The binder covered a patch of helices and loops on a peptidase C39 family protein from the DPANN group of archaea, in a sequence that may represent just one domain. On this surface, leucine, isoleucine, methionine and phenylalanine side chains lay among polar asparagines and glutamines. All structures and binding changes described here came from computation, and none was measured in a laboratory.

Target sequence: MKKILKFPEGNKQINLSSCGPNAMKQVILYKLGLDIPEYQLINMSCCSTETGTPVRGMIQISKNFNLNHKLKHNASIDDIIYSINTKNPVILLIQEWKSGHYVVANGYDTKHEKVFYYDPLYGKTRSINYSTLNKNWHGLDVFHRNRMGIFFED

Starting binder, a 70-residue miniprotein: MTEPVSEAEKEEARRYLREKPGLSGLTDDQVAFLYLIQKKFRIANGNQDPKLQKVVRGVAKWFLAENAKQ

This is the structural model for those sequences.
């Protein structure tokens, strides 16, 4: 089984700390058809050049745009697959250079055991195998967000 | 849609928002932004007034809370 939700490419994050707002920009565009400028989402998010975007800022953006969602910890790849099957992307917090990085899970391939995700650093969809995702699906040492995802709903 | 908001459209948006109790504290830029949200939402989704109203209200509420910190 393979499914990929189509996201436009090329809209990289504005700066090194804005992966959260950029991830939300893609979710808002996919769910609502609204192309909101990233700087406005940064303003809503408590984004900091030193610490990035706190989870409460991601939730605040979601509430502002009336996006139904659940914040889950200790989630599974099966949870991601279920959400993708219902055409709902999932924001994940994964490790990048000892810091958390927000990405948007938008697809899967069960035959090759891959999750596809939009990566704000590159402005495009990338892939990661299940074992690597399970090892790296957590936040910073200061913020232990084990297998944390923001699961959007209808 | 990337069409700019005319001064007449901004004034129409201001009149509309003045008719909604609790929204009088928005700046002109915030009103223009909410107007653009409404316009873009209708283009992308058609007429889905209850869903659009919830988005506009959520963003407006956030703007008003931020303005109150000043």
């Amino acid at each position: 089984m393979k499914k990929i939700l189509k996201f436009p490419e090329g809209n990289k994050q504005i700066n090194l700390s804005s992966c959260g707002p950029n991830a939300m920009k893609q979710v808002i565009l996919y769910k609502l058809g609204l192309d909101i400028p990233e700087y406005q989402l940064i303003n809503m998010s408590c984004c900091s050049t030193e610490t990035g975007t706190p989870v409460r800022g991601m939730i605040q953006i979601s509430k502002n745009f009336n996006l139904n969602h659940k914040l889950k910890h200790n989630a599974s790849i099966d949870d991601i697959i279920y959400s993708i099957n219902t055409k709902n992307p999932v924001i994940l917090l994964i490790q990048e250079w000892k810091s958390g990085h927000y990405v948007v899970a938008n697809g899967y391939d069960t035959k090759h055991e891959k999750v596809f995700y939009y990566d704000p650093l590159y402005g495009k969809t990338r892939s990661i195998n299940y074992s690597t995702l399970n090892k790296n699906w957590h936040g910073l040492d200061v913020f232990h967000r084990n297998r944390m995802g923001i699961f959007f709903e209808d | 849609m990337t069409e700019p908001v005319s001064e007449a459209e901004k004034e129409e948006a201001r009149r509309y928002l003045r008719e909604k109790p609790g929204l009088s504290g928005l700046t002109d830029d915030q009103v223009a932004f909410l107007y653009l949200i409404q316009k873009k939402f209708r283009i992308a989704n058609g007429n889905q007034d209850p869903k659009l109203q919830k988005v506009v209200r959520g963003v407006a509420k956030w703007f008003l809370a931020e303005n109150a910190k000043q």

In the starting model, the binder's second helix placed Phe33 against target Ile36 and Gln40, Phe41 against target Leu32 and Leu34, and Ala44 against target Gly33. Binder Asn45 hydrogen-bonded to the backbone of target Leu32. From the third helix, Lys54, Val55, Val59, Trp62 and Phe63 covered a surface formed by target Gln40, Asn43, Met44, Gln60, Asn64, Phe65 and Asn66. All substitutions below were made in the binder, each round building on the best design so far, called the working design.

## Round 1: positions 41 and 51

With F41Y and K51Y applied, predicted binding was greatly reduced. Binder Phe41 had rested on target Leu32 and Leu34, while Lys51, in the third helix, only grazed target Lys31 and Leu32. Tyrosine would bring a polar hydroxyl to the leucines and a bulky ring in place of the flexible lysine. The variant could not be placed reliably on the target, and neither substitution could be singled out.

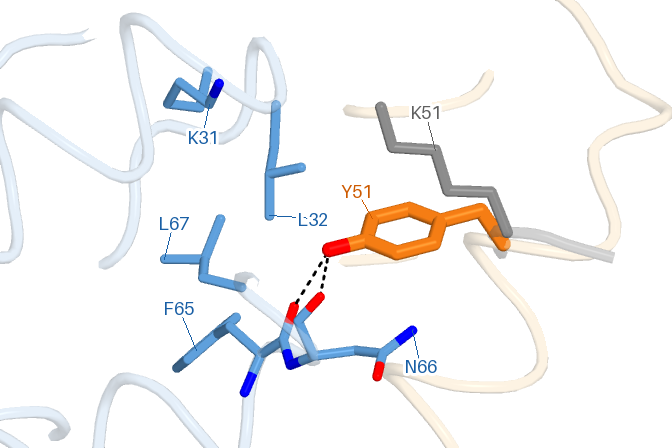
K51Y near target Lys31, Leu32 and Phe65, with the old side chain in gray, the new one in orange and target residues in blue. Each close-up shows one of several predicted models, with close polar atoms joined by dashes; only those that persist from model to model count as bonds in the text.

## Round 2: position 13

Given A13M, the binder was expected to bind the target much better. Position 13, in the first helix, made no consistent contact with the target as either alanine or methionine. Elsewhere, binder Met1 gained packing against target Pro37. The longer side chain may have altered the binder's internal packing and repositioned its N-terminus, but the contacts did not establish this. The variant became the working design.

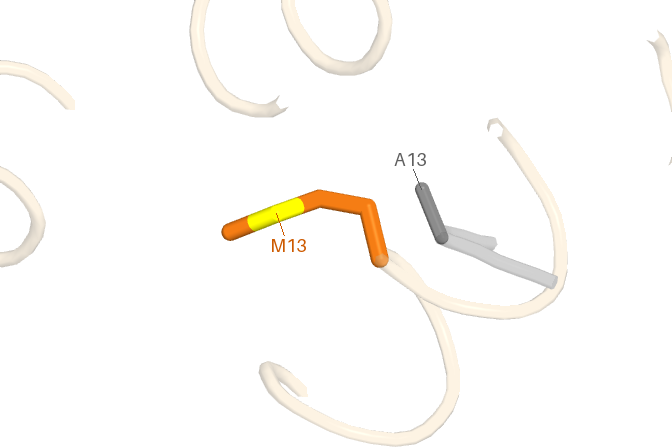
A13M, with no target residue close enough to be drawn.

## Round 3: positions 37, 41, 54 and 58

Binding was modelled for I37E, F41Y, K54A and G58A, which together hurt it badly. In the working design, binder Ile37 lay against target Ile36, Lys54 lay against target Asn66, and Gly58 just brushed target Asn64. Besides altering Phe41 again, the set put a charge beside a hydrophobic residue, shortened the lysine and added a methyl group near the target. Any of these could have contributed, and no dependable complex emerged to distinguish them.

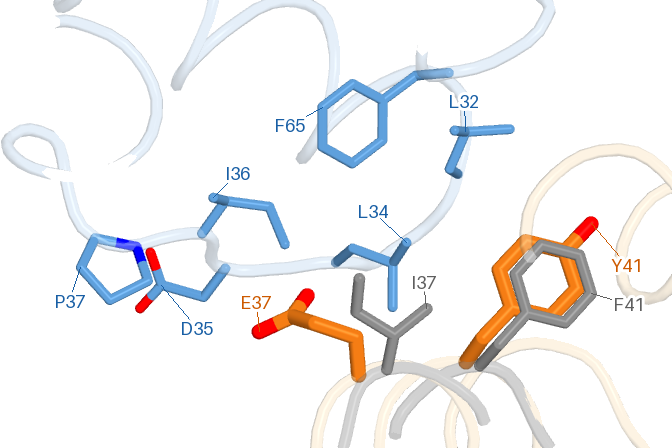
I37E and F41Y laid onto the earlier design's pose, near target Leu32, Leu34 and Ile36.

## Round 4: positions 33, 45, 55 and 58

With F33Y, N45L, V55I and G58Y in place, binding was predicted to fall steeply. Leucine could not reproduce the side-chain hydrogen bond expected of binder Asn45 at the target Leu32 backbone. The other substitutions added bulk where Phe33 had met target Ile36 and Gln40, Val55 had met target Phe65, and Gly58 had approached target Asn64. Crowding was plausible, though the binder's position was too uncertain to confirm it.

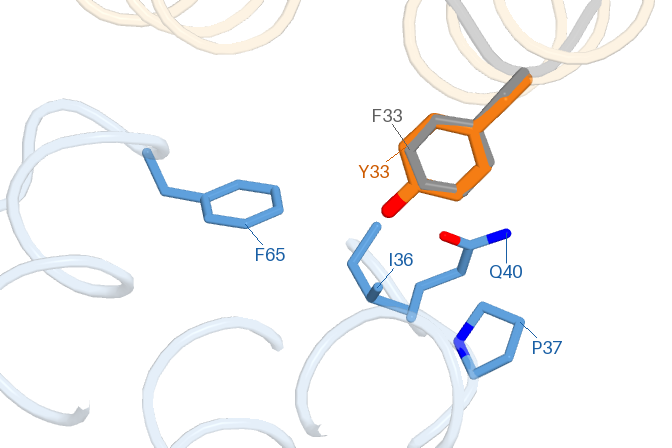
F33Y superimposed on the earlier design's pose, beside target Ile36, Pro37 and Gln40.

## Round 5: position 66

A binder given E66Q was predicted to bind about as well as before. The substitution removed a negative charge from the third helix while preserving side-chain size. Neither glutamate nor glutamine engaged the target consistently, which fitted the neutral result. The working design kept Glu66.

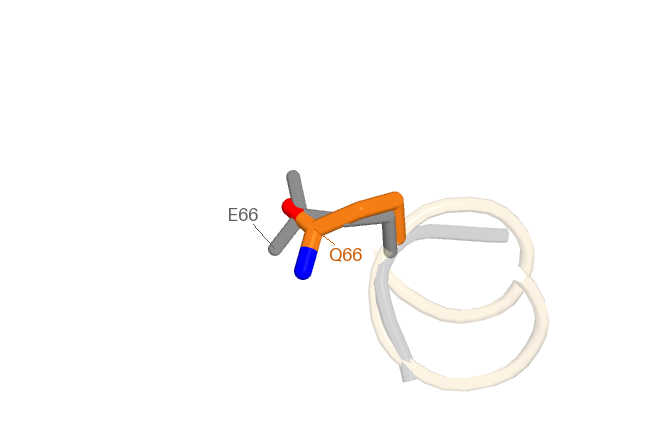
E66Q, with no target residue near enough to appear.

## Round 6: positions 41 and 58

Binding was computed for F41Y and G58A, a pair that weakened it severely. Binder Tyr41 still lay on target Leu32 and Leu34, Ala58 now pressed against target Asn64, and binder Phe33 gained contact with target Met44. However, the backbone-to-backbone hydrogen bond between binder Val59 and target Asn64 disappeared. The new methyl group may have nudged the third helix away, or the hydroxyl may have suited the leucines poorly. The added packing evidently did not compensate.

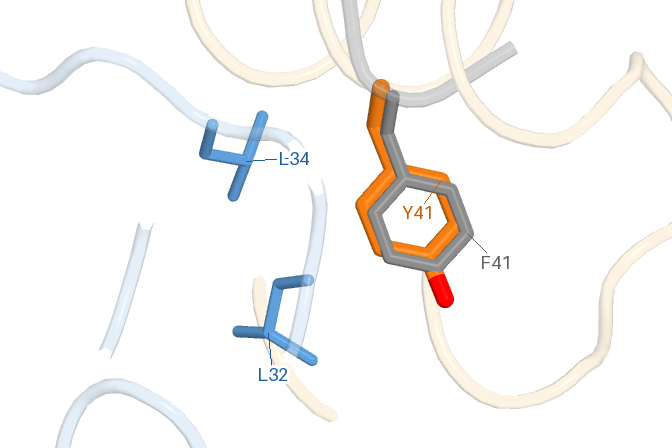
F41Y beside target Leu32 and Leu34.

## Round 7: positions 33, 41, 44 and 59

With F33Y, F41M, A44S and V59E applied, modelled binding dropped sharply. Binder Val59 had nestled against target Met44, Asn64 and Phe65, a largely nonpolar setting where burying glutamate would probably be costly. The set also replaced the ring at position 41 with a flexible chain and added hydroxyls at binder positions 33 and 44, the latter facing target Gly33. No credible bound arrangement was found, so the cause stayed unresolved.

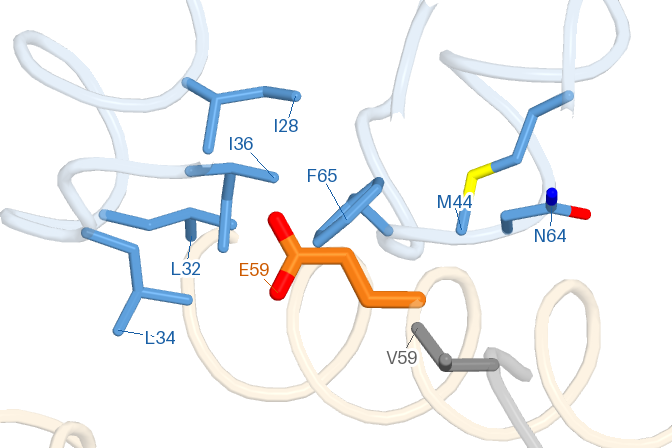
V59E laid onto the earlier design's pose, near target Met44, Asn64 and Phe65.

## Round 8: position 33

Given F33Y alone, the binder was expected to bind far worse. Tyrosine kept the contact with target Gln40 but lost the one with target Ile36. The hydroxyl may have shifted the ring away from that hydrophobic side chain. This substitution could by itself have accounted for the losses in rounds 4 and 7, although its companions there were not thereby cleared.

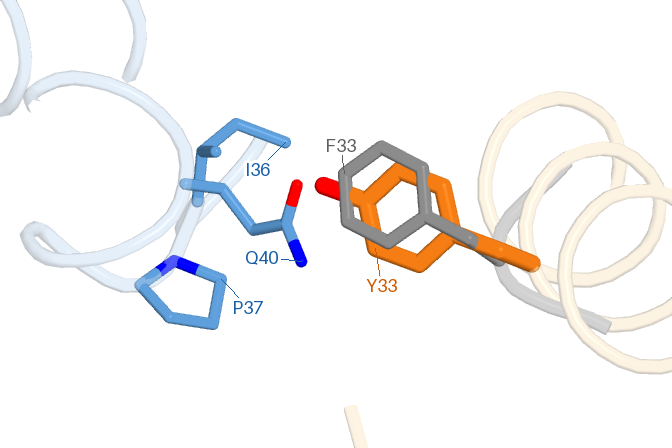
F33Y beside target Ile36, Pro37 and Gln40.

## Round 9: position 33

Binding was evaluated for F33L, which lowered it greatly in the prediction. Like tyrosine, leucine reached target Gln40 but not Ile36, and a new contact between binder Met1 and target Asp35 did not make up the difference. Since leucine is nonpolar, hydrophobicity alone was apparently insufficient. The position seemed to need the shape and reach of an unmodified phenyl ring.

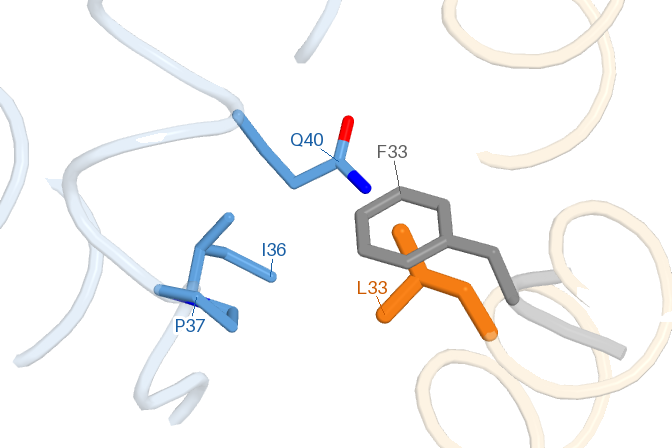
F33L beside target Ile36, Pro37 and Gln40.

## Round 10: positions 37, 44, 54 and 58

With I37G, A44G, K54R and G58D applied, binding was presumably much weaker. The glycines removed the side chains that had touched target Ile36 and Gly33, and may also have loosened the binder's second helix. Arginine preserved the positive charge near target Asn66, while aspartate added bulk and charge near target Asn64. The complex was too poorly defined to separate these effects.

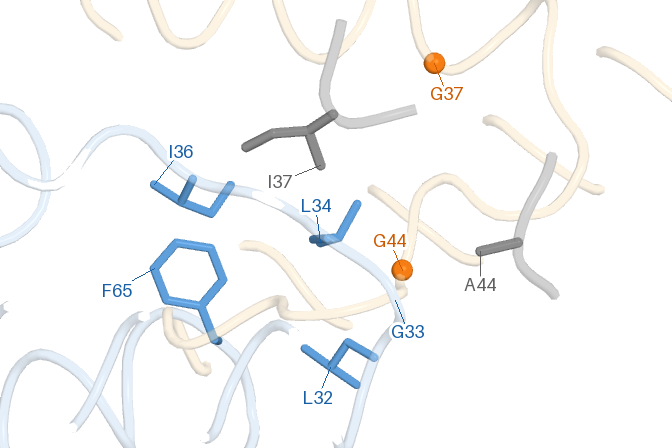
A44G and I37G placed on the earlier design's pose, near target Gly33, Leu34 and Ile36.

## Round 11: positions 33 and 41

A binder carrying F33V and F41L was predicted to bind much less well. Both aromatic rings, which had covered target Leu32, Leu34, Ile36 and Gln40, gave way to smaller aliphatic groups, and the model settled on no trustworthy placement. Valine has even less reach than the leucine of round 9, so position 33 was a likely contributor. The effect of F41L remained unknown.

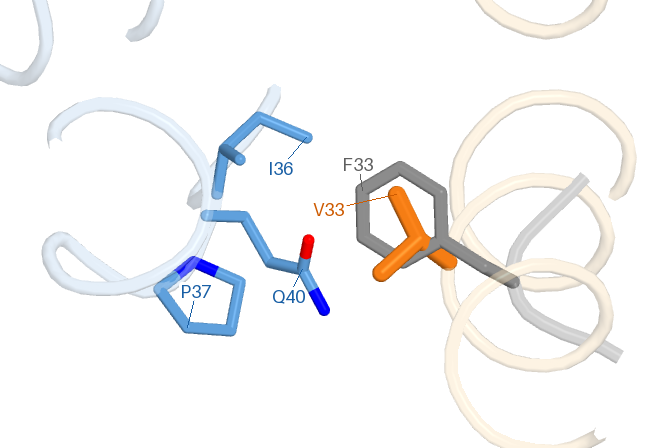
F33V near target Ile36, Pro37 and Gln40.

## Round 12: positions 54, 55, 59 and 62

Binding was modelled for K54R, V55G, V59F and W62F, which jointly impaired it severely. Alongside the conservative exchange near target Asn66, the set removed binder Val55 from target Phe65 and put a large ring in the space occupied by Val59. It also shrank Trp62, which had spanned target Asn43, Met44, Gln60 and Asn64. A gap next to an overfilled site could have unseated the third helix, but no reliable structure was available to check.

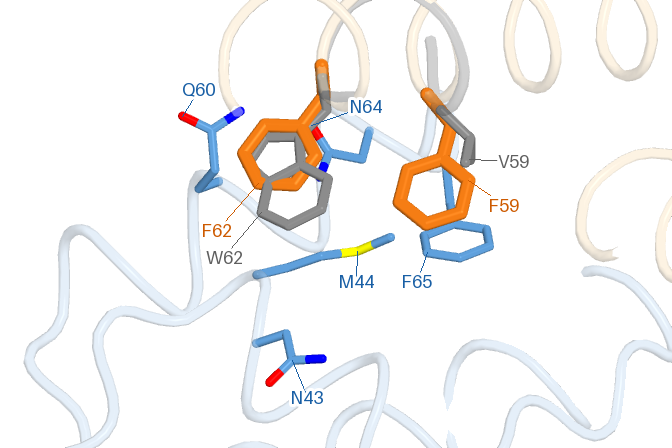
W62F and V59F laid onto the earlier design's pose, near target Met44, Gln60, Asn64 and Phe65.

## Round 13: positions 1 and 41

With M1Y and F41I applied, computed binding fell by a wide margin. Binder Tyr1 kept methionine's contacts with target Ile36 and Pro37, and added packing and a hydrogen bond to the backbone at target Asp35. Binder Ile41 reached target Leu34 but not Leu32. Binder Ala44 also left target Gly33, and the backbone bond from Val59 to target Asn64 was lost again. The pattern suggested a shift of the whole binder that outweighed the N-terminal gains, with either substitution possibly responsible.

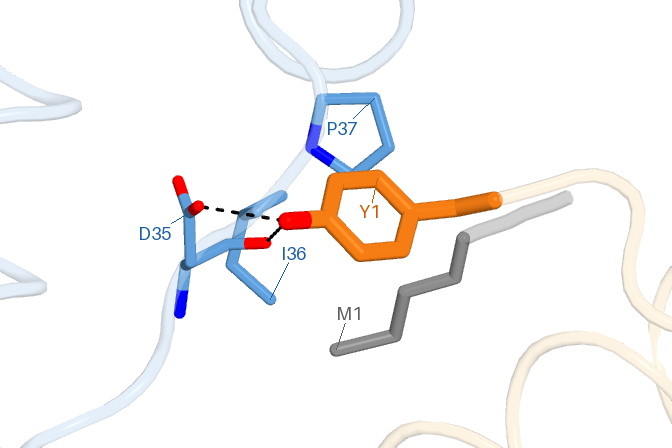
M1Y beside target Asp35, Ile36 and Pro37.

## Round 14: positions 2 and 40

Given T2N and K40H, the binder was expected to bind better. Binder Asn2 lightly touched target Tyr39, whereas threonine had made no lasting contact. In the second helix, His40 skimmed target Gly33 and Leu34, where lysine had skimmed only Leu34. Binder Met1 also gained packing on target Asp35. A compact, mostly neutral histidine may have suited this loop better than lysine, but such faint contacts explained little. Both substitutions entered the working design.

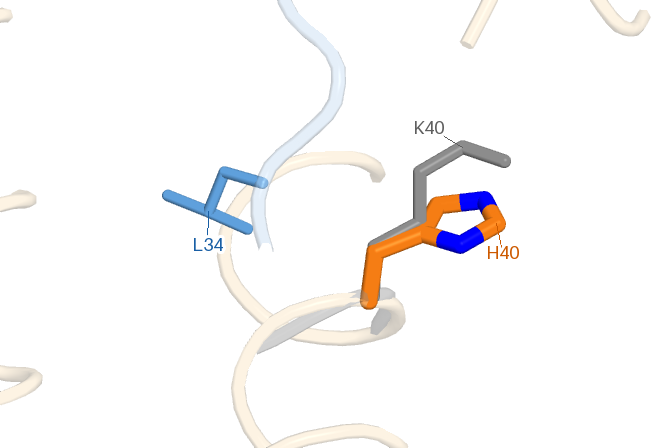
K40H beside target Leu34.

## Round 15: positions 21, 61, 62 and 66

Binding was evaluated for P21I, K61R, W62F and E66Q, which together improved it in the prediction. Binder positions 21, in the first helix, and 61, in the third, had no regular target contact before or after. Binder Phe62 retained tryptophan's packing on target Met44, Gln60 and Asn64 but gave up Asn43, which now formed a hydrogen bond with binder Gln66. Since E66Q alone had made no such bond in round 5, the smaller ring may have opened room for it. No substitution could be credited individually, and all four were carried forward.

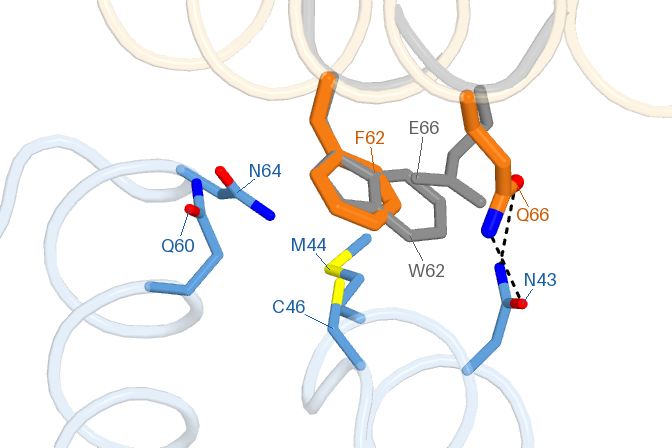
W62F and E66Q near target Asn43, Met44, Gln60 and Asn64.

## Round 16: positions 1, 58, 63 and 66

With M1V, G58L, F63W and Q66L applied, predicted binding was greatly diminished. Valine shortened the side chain that had lain along target Asp35, Ile36 and Pro37, and Leu66 could not hydrogen-bond to target Asn43 as glutamine had. Bulk was added at binder Gly58, near target Asn64, and at Phe63, which by then only brushed target Gln40, Asn43 and Met44. The variant had no well-defined position on the target, and the working design was kept.

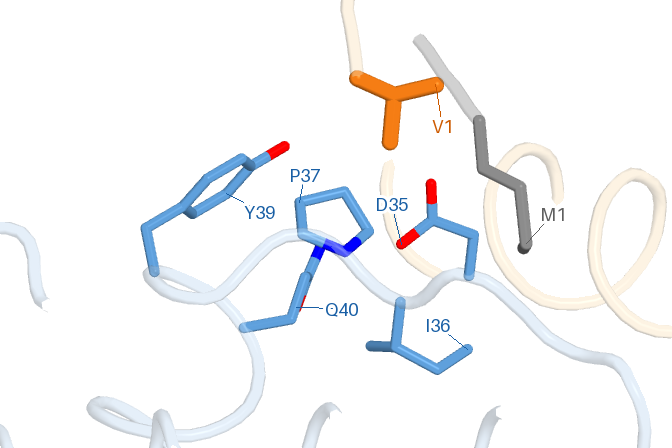
M1V laid onto the earlier design's pose, near target Asp35, Ile36 and Pro37.

## The resulting design and the target's preferences

The best design was that of round 15, carrying T2N, A13M, P21I, K40H, K61R, W62F and E66Q. It was predicted to bind far better than the starting binder, and its interface was modelled with confidence.

Final sequence: MNEPVSEAEKEEMRRYLREKIGLSGLTDDQVAFLYLIQKHFRIANGNQDPKLQKVVRGVARFFLAQNAKQ

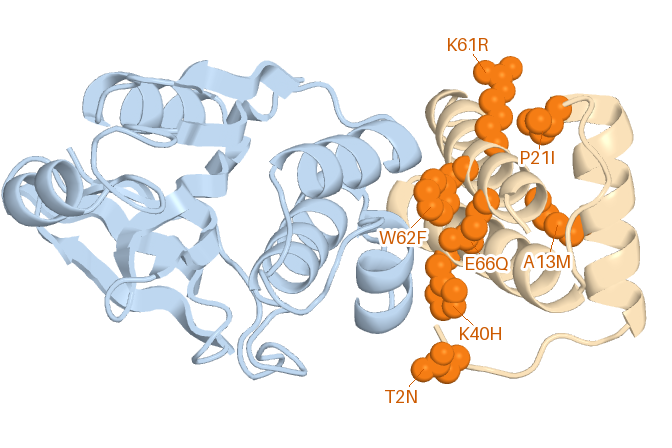
The final complex, with the target in pale blue, the binder in pale orange and side chains that differ from the start as orange spheres.

The predictions most clearly favored phenylalanine at binder position 33, bridging target Ile36 and Gln40, where tyrosine and leucine each caused a large loss. They also favored keeping binder Phe41 on target Leu34, small Ala44 against target Gly33, and the Asn45 amide at the target Leu32 backbone, although these positions were only changed in combinations. At the edge, binder Met1 supplied a long nonpolar side chain along target Asp35 to Pro37.

On the third helix, the favored arrangement had Lys54 against target Asn66, compact valines at 55 and 59 against target Phe65, and an intact backbone bond from Val59 to target Asn64. An aromatic ring at binder position 62 covered target Met44, Gln60 and Asn64, with phenylalanine there accompanying a Gln66 hydrogen bond to target Asn43. Every variant that replaced binder Gly58 fared much worse, though none tested it alone.

Overall, the predictions favored preserving this close-fitting core and exploring its margins and the binder's own scaffold, where Met13 brought the largest gain. They argued against replacing either phenylalanine of the second helix and, more tentatively, against adding bulk at position 58 or putting charge on the hydrophobic contacts at 37 and 59.